Editing an antibody against a pyrroline-5-carboxylate reductase family protein

The target, a pyrroline-5-carboxylate reductase family protein from Mycobacteriales, possibly a single domain of it: MTRIAIIGGGKIGEALISGLLQAGHAIRDLVVAEQYQPRAEELIAEYSIRVSTIADAAEGADVIVVAVKPNDVESALTELAKVDLDGDLEQLIVS

The starting antibody Fv: VH: EVQLVESGGGLVQPDGSLRLSCAVSGYSISDIEQLNWIRQTPGKGLEWVASVGKKGFANYNPSVKGRITISRDGSKNTFYLQMNSLRAEDTAVYYCAKIDVEGPSLYTDVWGQGTLVTVSS VL: DIQLTQSPSSLSASVGDRVTITCRASKSISYYDFKFLNWYQQKPGRAPKLLIYAASNLQSGVPSRFSGSGSGTDFTLTISSLQPEDFATYYCQQFYEPPFTFGQGTKVEIK

Computed backbone of the complex, before any changes:
Amino acid sequence: MTRIAIIGGGKIGEALISGLLQAGHAIRDLVVAEQYQPRAEELIAEYSIRVSTIADAAEGADVIVVAVKPNDVESALTELAKVDLDGDLEQLIVS
Amino acid sequence: EVQLVESGGGLVQPDGSLRLSCAVSGYSISDIEQLNWIRQTPGKGLEWVASVGKKGFANYNPSVKGRITISRDGSKNTFYLQMNSLRAEDTAVYYCAKIDVEGPSLYTDVWGQGTLVTVSS
Amino acid sequence: DIQLTQSPSSLSASVGDRVTITCRASKSISYYDFKFLNWYQQKPGRAPKLLIYAASNLQSGVPSRFSGSGSGTDFTLTISSLQPEDFATYYCQQFYEPPFTFGQGTKVEIK
Repeated sequence: MTRIAIIGGGKIGEALISGLLQAGHAIRDLVVAEQYQPRAEELIAEYSIRVSTIADAAEGADVIVVAVKPNDVESALTELAKVDLDGDLEQLIVS
Repeated sequence: EVQLVESGGGLVQPDGSLRLSCAVSGYSISDIEQLNWIRQTPGKGLEWVASVGKKGFANYNPSVKGRITISRDGSKNTFYLQMNSLRAEDTAVYYCAKIDVEGPSLYTDVWGQGTLVTVSS
Repeated sequence: DIQLTQSPSSLSASVGDRVTITCRASKSISYYDFKFLNWYQQKPGRAPKLLIYAASNLQSGVPSRFSGSGSGTDFTLTISSLQPEDFATYYCQQFYEPPFTFGQGTKVEIK
């Protein structure tokens, strides 16, 4: 199954989560990186999605989607650069 | 004041079907952040069965996936748990519960009193 | 699935005793300062009642003799001075990832 890491749980990130579930992706194959606790808990309540750090979400992911606001893209990519994204990564998508 | 009342439990044959209801009063179900169905085997522990979020995304324990469907009817302010292909191990008290994880509102929980489902051999 | 193991499975204690119940998760259920663990009390014939949310936050209306602590895989519920009304079964539950599993319960009996 394709494992998808969604970096950022804001409105763009949530829209991606919702769309992937509606498209038939299993919730167990999704993880979202969100560091603001009240937002993380809202996403868990709605979708039952696993929430983690950027590093943990990216580890072992087949697809990484960067879904943060433009101002936060550089910070998110800096955190991703610290992760050993071995040959298992198939796609990195920046929105 | 939010109250949840389960109904629809009873004796059912193996491989049979049953629909449980969770009637909500004092609060619109369209505003509930998460509604859970949790079951408890008499004399044993608790098991999460299913949940549905405010936007309608439902999630199921793998042990019941494919046999159980959660739904809601806004005109009756009620959640439902449709249970098919029932087995002896589905015998339990079924609770519906509004269990908030921390959000912009105060953290709260509200549970119904439970409804007993017995699957006889 | 994340397994939660409570210790002890049961205990007997006197009014006024300090009671400690532990819950161990099969993998970490915390990250940053987030701790995805709730504690519930259940009296016979009643639905469970939330006591502690997010490991250490006391739910409104719950007596201050109840407290929770822990992180990672190891969590503790403490009753500082056991009261007769505390006779119940206590459950931990993780809400880190589905299925949102419960511990097997700890039955507290008053001597």

The site centred on a target helix carrying Glu41 through Tyr47 and the following loop, Ser48 through Ser52. Antibody residues are marked HC (heavy chain) or LC (light chain) and numbered sequentially along each chain; unmarked residues are the target's. Each step was compared with the template, the best design so far. All structures and effects came from prediction and may not reflect real binding.

In step 1, introducing asparagine in place of HC Glu102, in CDR-H3, was predicted to leave binding intact. The glutamate had only grazed Glu41, whereas the neutral amide hydrogen-bonded to it. That bond brought no clear benefit, and the template stayed.

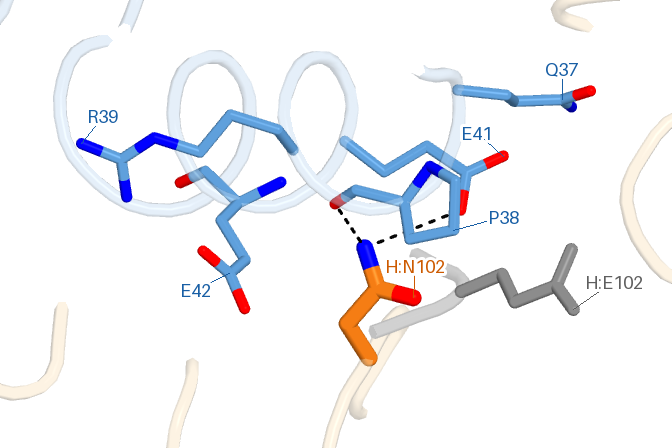
Asparagine (orange) in place of HC Glu102 (gray), with target residues in blue, including Glu41 and Glu42. In every panel, a dashed line is a polar contact in that particular model; the description keeps to bonds found in a majority of the models.

Under step 2's edit, aspartate in place of HC Gly53 in CDR-H2, the predicted interface became much weaker. The glycine had sat just against Ala45 and Glu46, and the variant could not be placed reliably. Crowding or repulsion from Glu46 may have been responsible. The edit was dropped.

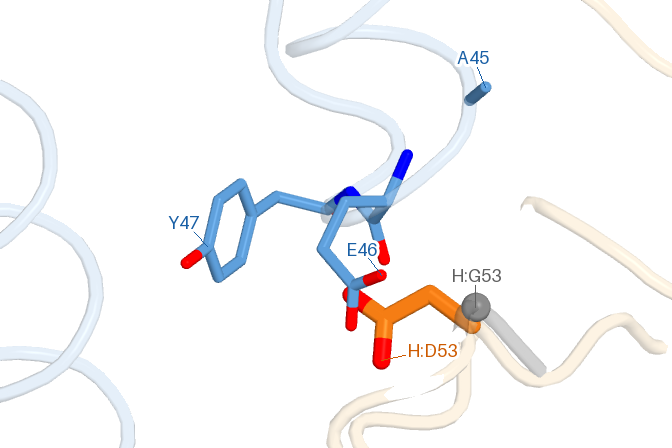
Aspartate in place of HC Gly53, laid onto the earlier pose near Ala45, Glu46 and Tyr47.

I'd call step 3, asparagine in place of HC Pro104 in CDR-H3, a big winner for predicted binding. Proline had made no lasting contact, but asparagine lay against Ile44 and hydrogen-bonded to the backbone of Val51. Unlike proline, it can donate hydrogen bonds, which probably helped anchor the loop. The pose shifted, with HC Gln34 gaining a bond to Ser48 and LC Tyr32 leaving Gln35 and Thr53. This became the template.

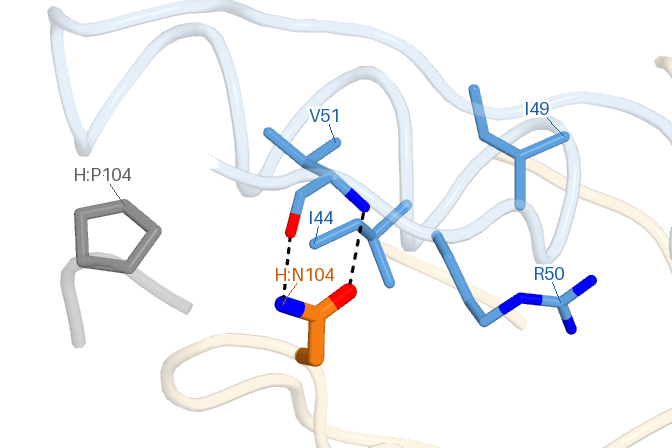
Asparagine in place of HC Pro104 near Ile44 and Val51, with the old binder laid onto the new pose.

Think of step 4, phenylalanine in place of LC Tyr96 in CDR-L3, as neutral for predicted binding. Both residues rested against Arg50 and bonded to it through their own backbone, so the hydroxyl seemed dispensable. Tyrosine stayed.

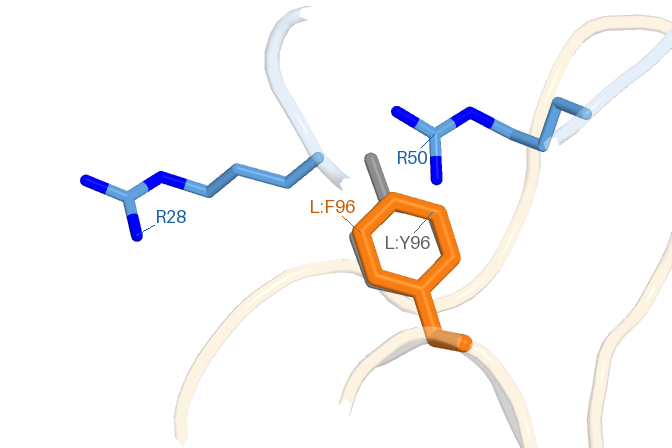
Phenylalanine in place of LC Tyr96, with Arg28 and Arg50.

With leucine in place of LC Pro98, also in CDR-L3, step 5's modelled engagement with the target intensified. Both residues touched Ile27, while HC Phe57 gained contact with Gln22. A flexible, nonpolar side chain may have fitted the isoleucine better, though the contacts hardly showed why. The edit joined the template.

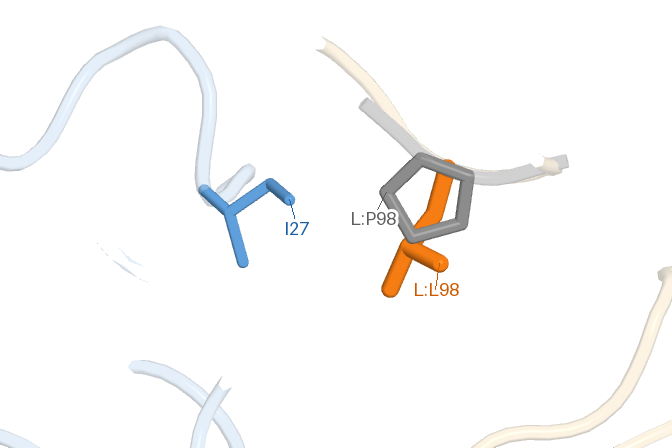
Leucine in place of LC Pro98, beside Ile27.

In step 6, introducing alanine in place of HC Gly103, in CDR-H3, was predicted to lower binding sharply. Glycine's backbone had hydrogen-bonded to Glu41; alanine held no stable contact. The pose moved and HC Gln34 lost Ser48. The loop probably needed glycine's small size or backbone freedom, and glycine was kept.

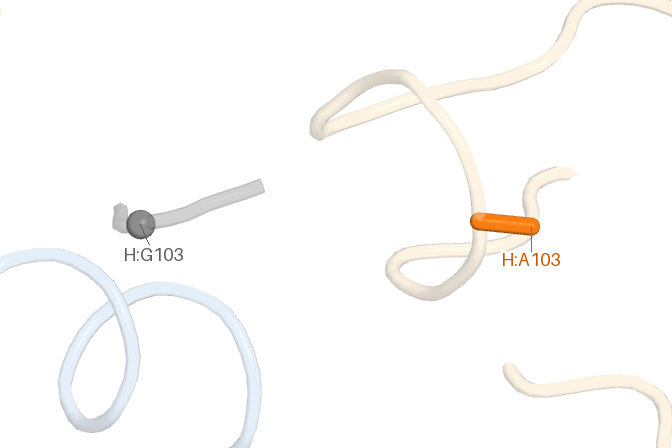
Alanine in place of HC Gly103, with the old binder laid onto the new pose and no target residue close enough to draw.

Under step 7's edits, phenylalanine in place of HC Glu33 in CDR-H1 and histidine in place of HC Gly53, the modelled interface became much weaker. Phenylalanine extended the existing Ala45 contact to Glu46, and histidine bonded to Ser48 and the backbones of Ala45 and Glu46. Yet the pose shifted, breaking the bonds from HC Lys54 to Glu46 and HC Gln34 to Ser48. Neither edit could be blamed alone, and both were dropped.

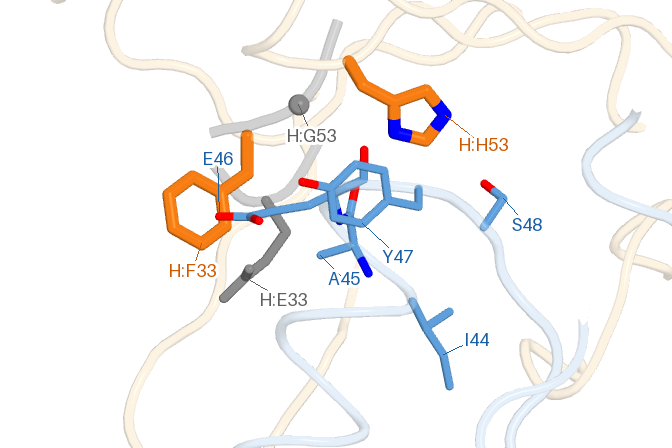
Histidine in place of HC Gly53 and phenylalanine in place of HC Glu33, with Ile44 through Ser48.

I'd call step 8, leucine in place of HC Phe57 in CDR-H2 with phenylalanine in place of LC Tyr31 in CDR-L1, a heavy loser for predicted binding. Leucine kept Glu46 and Tyr47 but no longer reached Leu21 or Gln22. The new phenylalanine kept Val31 and Arg50 and added Ser52, but lacked tyrosine's bond to the Asp56 backbone. The pose also shifted, costing LC Glu97 a salt bridge with Arg28. Either edit could have mattered, and neither was kept.

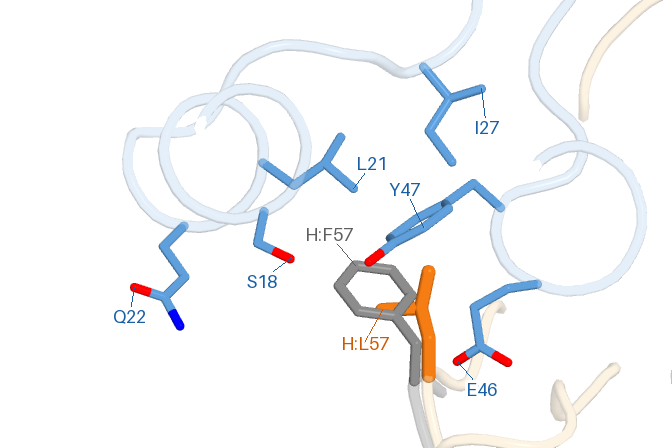
Leucine in place of HC Phe57, with Leu21, Gln22, Glu46 and Tyr47.

Think of step 9, arginine in place of HC Lys55 in CDR-H2, as making no predicted difference. Arginine lost the packing against Glu46 but preserved the backbone bond to it, the salt bridge with Glu14 and the closeness to positively charged Arg39. Either basic residue apparently served, and lysine stayed.

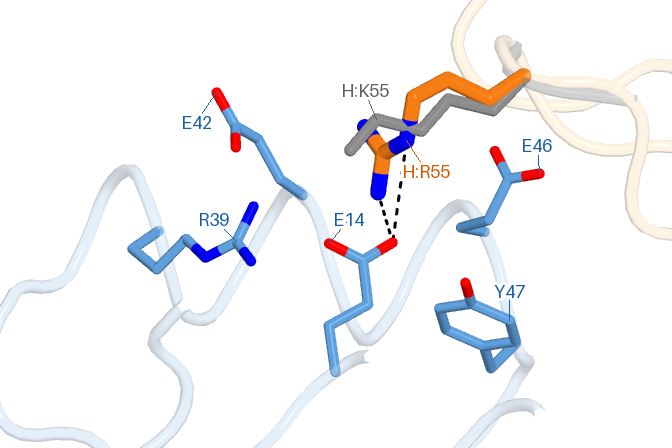
Arginine in place of HC Lys55, with Glu14, Arg39 and Glu46.

With leucine in place of LC Tyr96, step 10's modelled engagement faded. Leucine still lay against Arg50, but the backbone hydrogen bond disappeared. Since phenylalanine had preserved it, an aromatic ring probably helped position this residue against the arginine. The template stood.

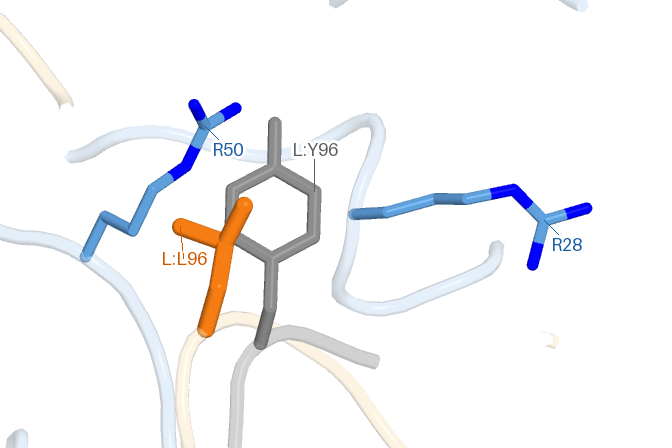
Leucine in place of LC Tyr96, with Arg28 and Arg50.

In step 11, introducing proline in place of HC Asn104 was predicted to lower binding. This reversal of step 3 removed the Ile44 contact and the Val51 bond, shifted the pose and broke HC Phe57's backbone bond to Glu46. It supported the idea of asparagine as an anchor, and asparagine remained.

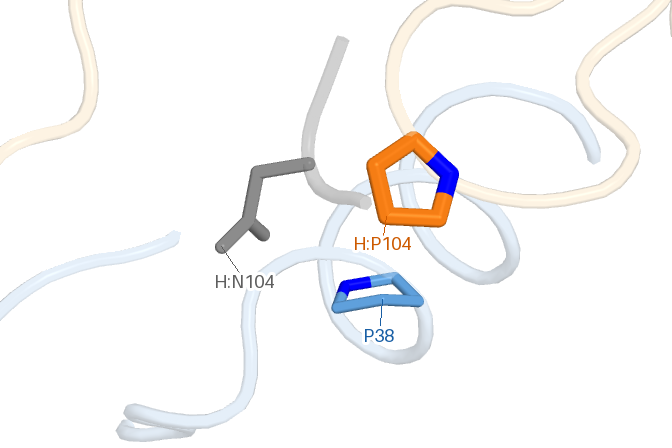
Proline in place of HC Asn104, with Pro38 and the old binder laid onto the new pose.

Under step 12's edit, threonine in place of LC Phe100 in CDR-L3, the predicted interface became neither stronger nor weaker. The ring had only brushed Ile27 and Ser48. Threonine made no lasting contact, while LC Leu98 picked up Ser48. The position seemed peripheral and was left unchanged.

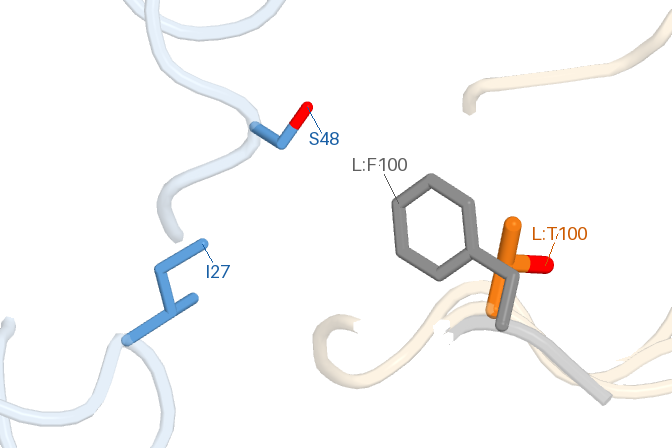
Threonine in place of LC Phe100, with Ile27 and Ser48.

I'd call step 13, histidine in place of HC Gly56 in CDR-H2 with glutamine in place of LC Glu97 in CDR-L3, a major loser for predicted binding. Histidine kept the backbone bond to Glu46. Glutamine still touched Arg28 but, being uncharged, lost the salt bridge. HC Phe57 also left Gln22, and HC Val101 left Ile44. Lost charge and added bulk were both plausible causes, and both edits were discarded.

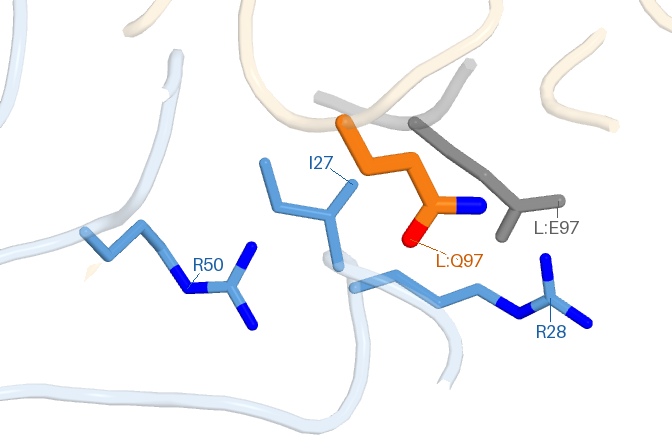
Glutamine in place of LC Glu97, with Ile27, Arg28 and Arg50.

Think of step 14, lysine in place of HC Glu33 with aspartate in place of LC Glu97, as a predicted upgrade to binding. Lysine only skimmed Ala45, where glutamate had packed. The shorter aspartate retained both packing and salt bridge with Arg28, and HC Asn104 gained contact with Arg50. A positive charge may have suited the acidic helix, but the two effects could not be separated. Both edits entered the template.

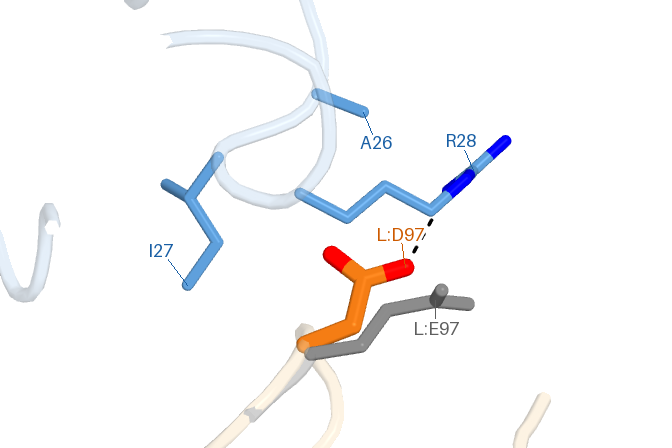
Aspartate in place of LC Glu97, with Ala26, Ile27 and Arg28.

With tryptophan in place of HC Gly53, step 15's modelled engagement faded sharply. Where glycine had scarcely touched, tryptophan pressed on Glu46 and bonded to the Ala45 and Glu46 backbones. However, HC Lys54, HC Gly56 and HC Phe57 all lost their backbone bonds to Glu46. Together with the aspartate and histidine variants, this suggested little room for a side chain. Glycine stayed.

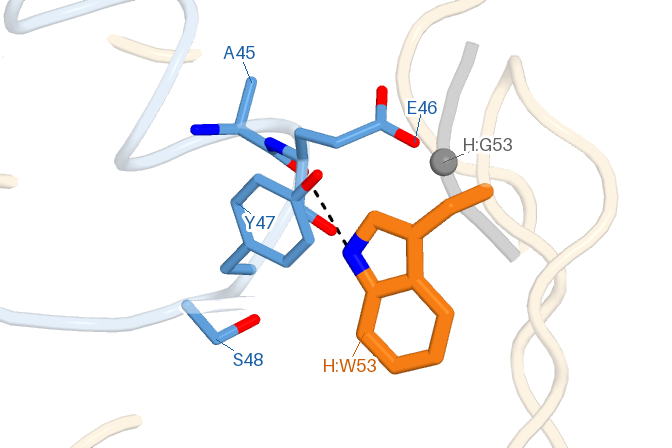
Tryptophan in place of HC Gly53, with Ala45 through Ser48.

In step 16, introducing tyrosine in place of LC Phe36, in CDR-L1, was predicted to leave binding intact. Either ring lay against Arg50, and the hydroxyl added no bond. LC Phe100 gained Ser48 while HC Asn104 lost Arg50. The edit was not adopted.

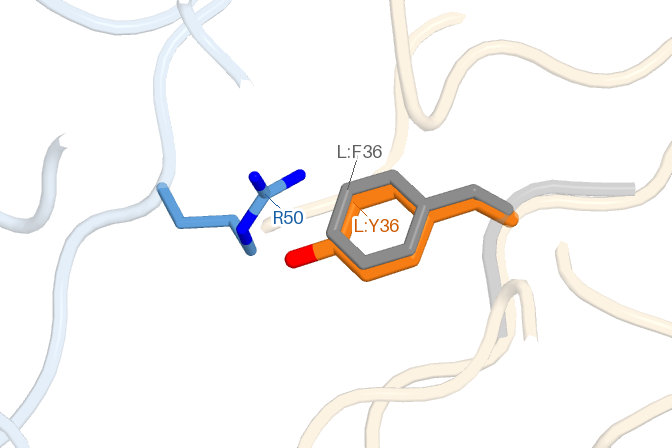
Tyrosine in place of LC Phe36, beside Arg50.

Under step 17's edits, leucine in place of LC Phe34 in CDR-L1 and isoleucine in place of LC Leu98, predicted binding held about level. Old and new residues at LC position 34 both just reached Val51, and isoleucine touched Ile27 more lightly than leucine had. These conservative swaps seemed tolerated together, but the template stayed.

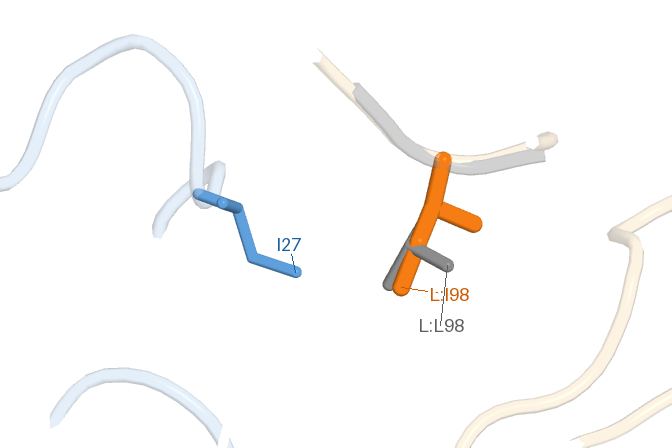
Isoleucine in place of LC Leu98, beside Ile27.

The best design was therefore that of step 14, carrying HC Lys33, HC Asn104, LC Asp97 and LC Leu98. It had a confidently modelled interface and was predicted to bind far better than the start.

Its sequence: VH: EVQLVESGGGLVQPDGSLRLSCAVSGYSISDIKQLNWIRQTPGKGLEWVASVGKKGFANYNPSVKGRITISRDGSKNTFYLQMNSLRAEDTAVYYCAKIDVEGNSLYTDVWGQGTLVTVSS VL: DIQLTQSPSSLSASVGDRVTITCRASKSISYYDFKFLNWYQQKPGRAPKLLIYAASNLQSGVPSRFSGSGSGTDFTLTISSLQPEDFATYYCQQFYDLPFTFGQGTKVEIK

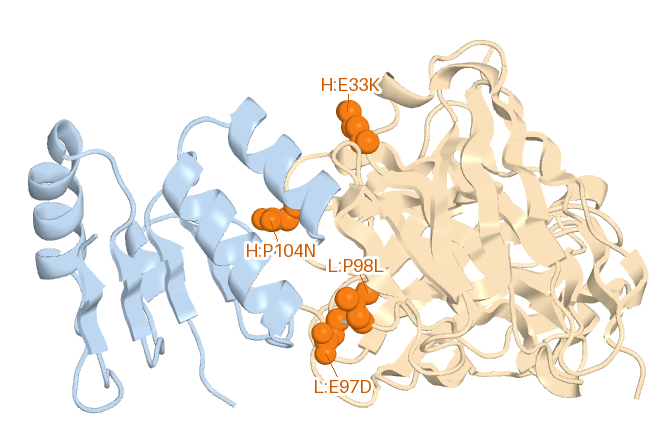
The final complex, with the target pale blue, the binder pale orange and the side chains differing from the start as orange spheres.

Along the target helix, the predictions favored backbone bonds from HC Lys54 through HC Phe57 to Glu46, a basic residue at HC position 55 facing Glu14, and glycine at HC positions 53 and 103. HC Asn104 supplied a polar link to the Val51 backbone. On the light chain, they favored an aromatic ring at position 96 against Arg50, an aliphatic side chain at 98 beside Ile27 and, less certainly, an acid at 97 facing Arg28. Paired edits gave only tentative support to HC Lys33, HC Gly56, HC Phe57 and LC Tyr31. The predictions argued against proline at HC position 104, leucine at LC position 96 and replacing either key glycine, even when the larger residue made new contacts of its own.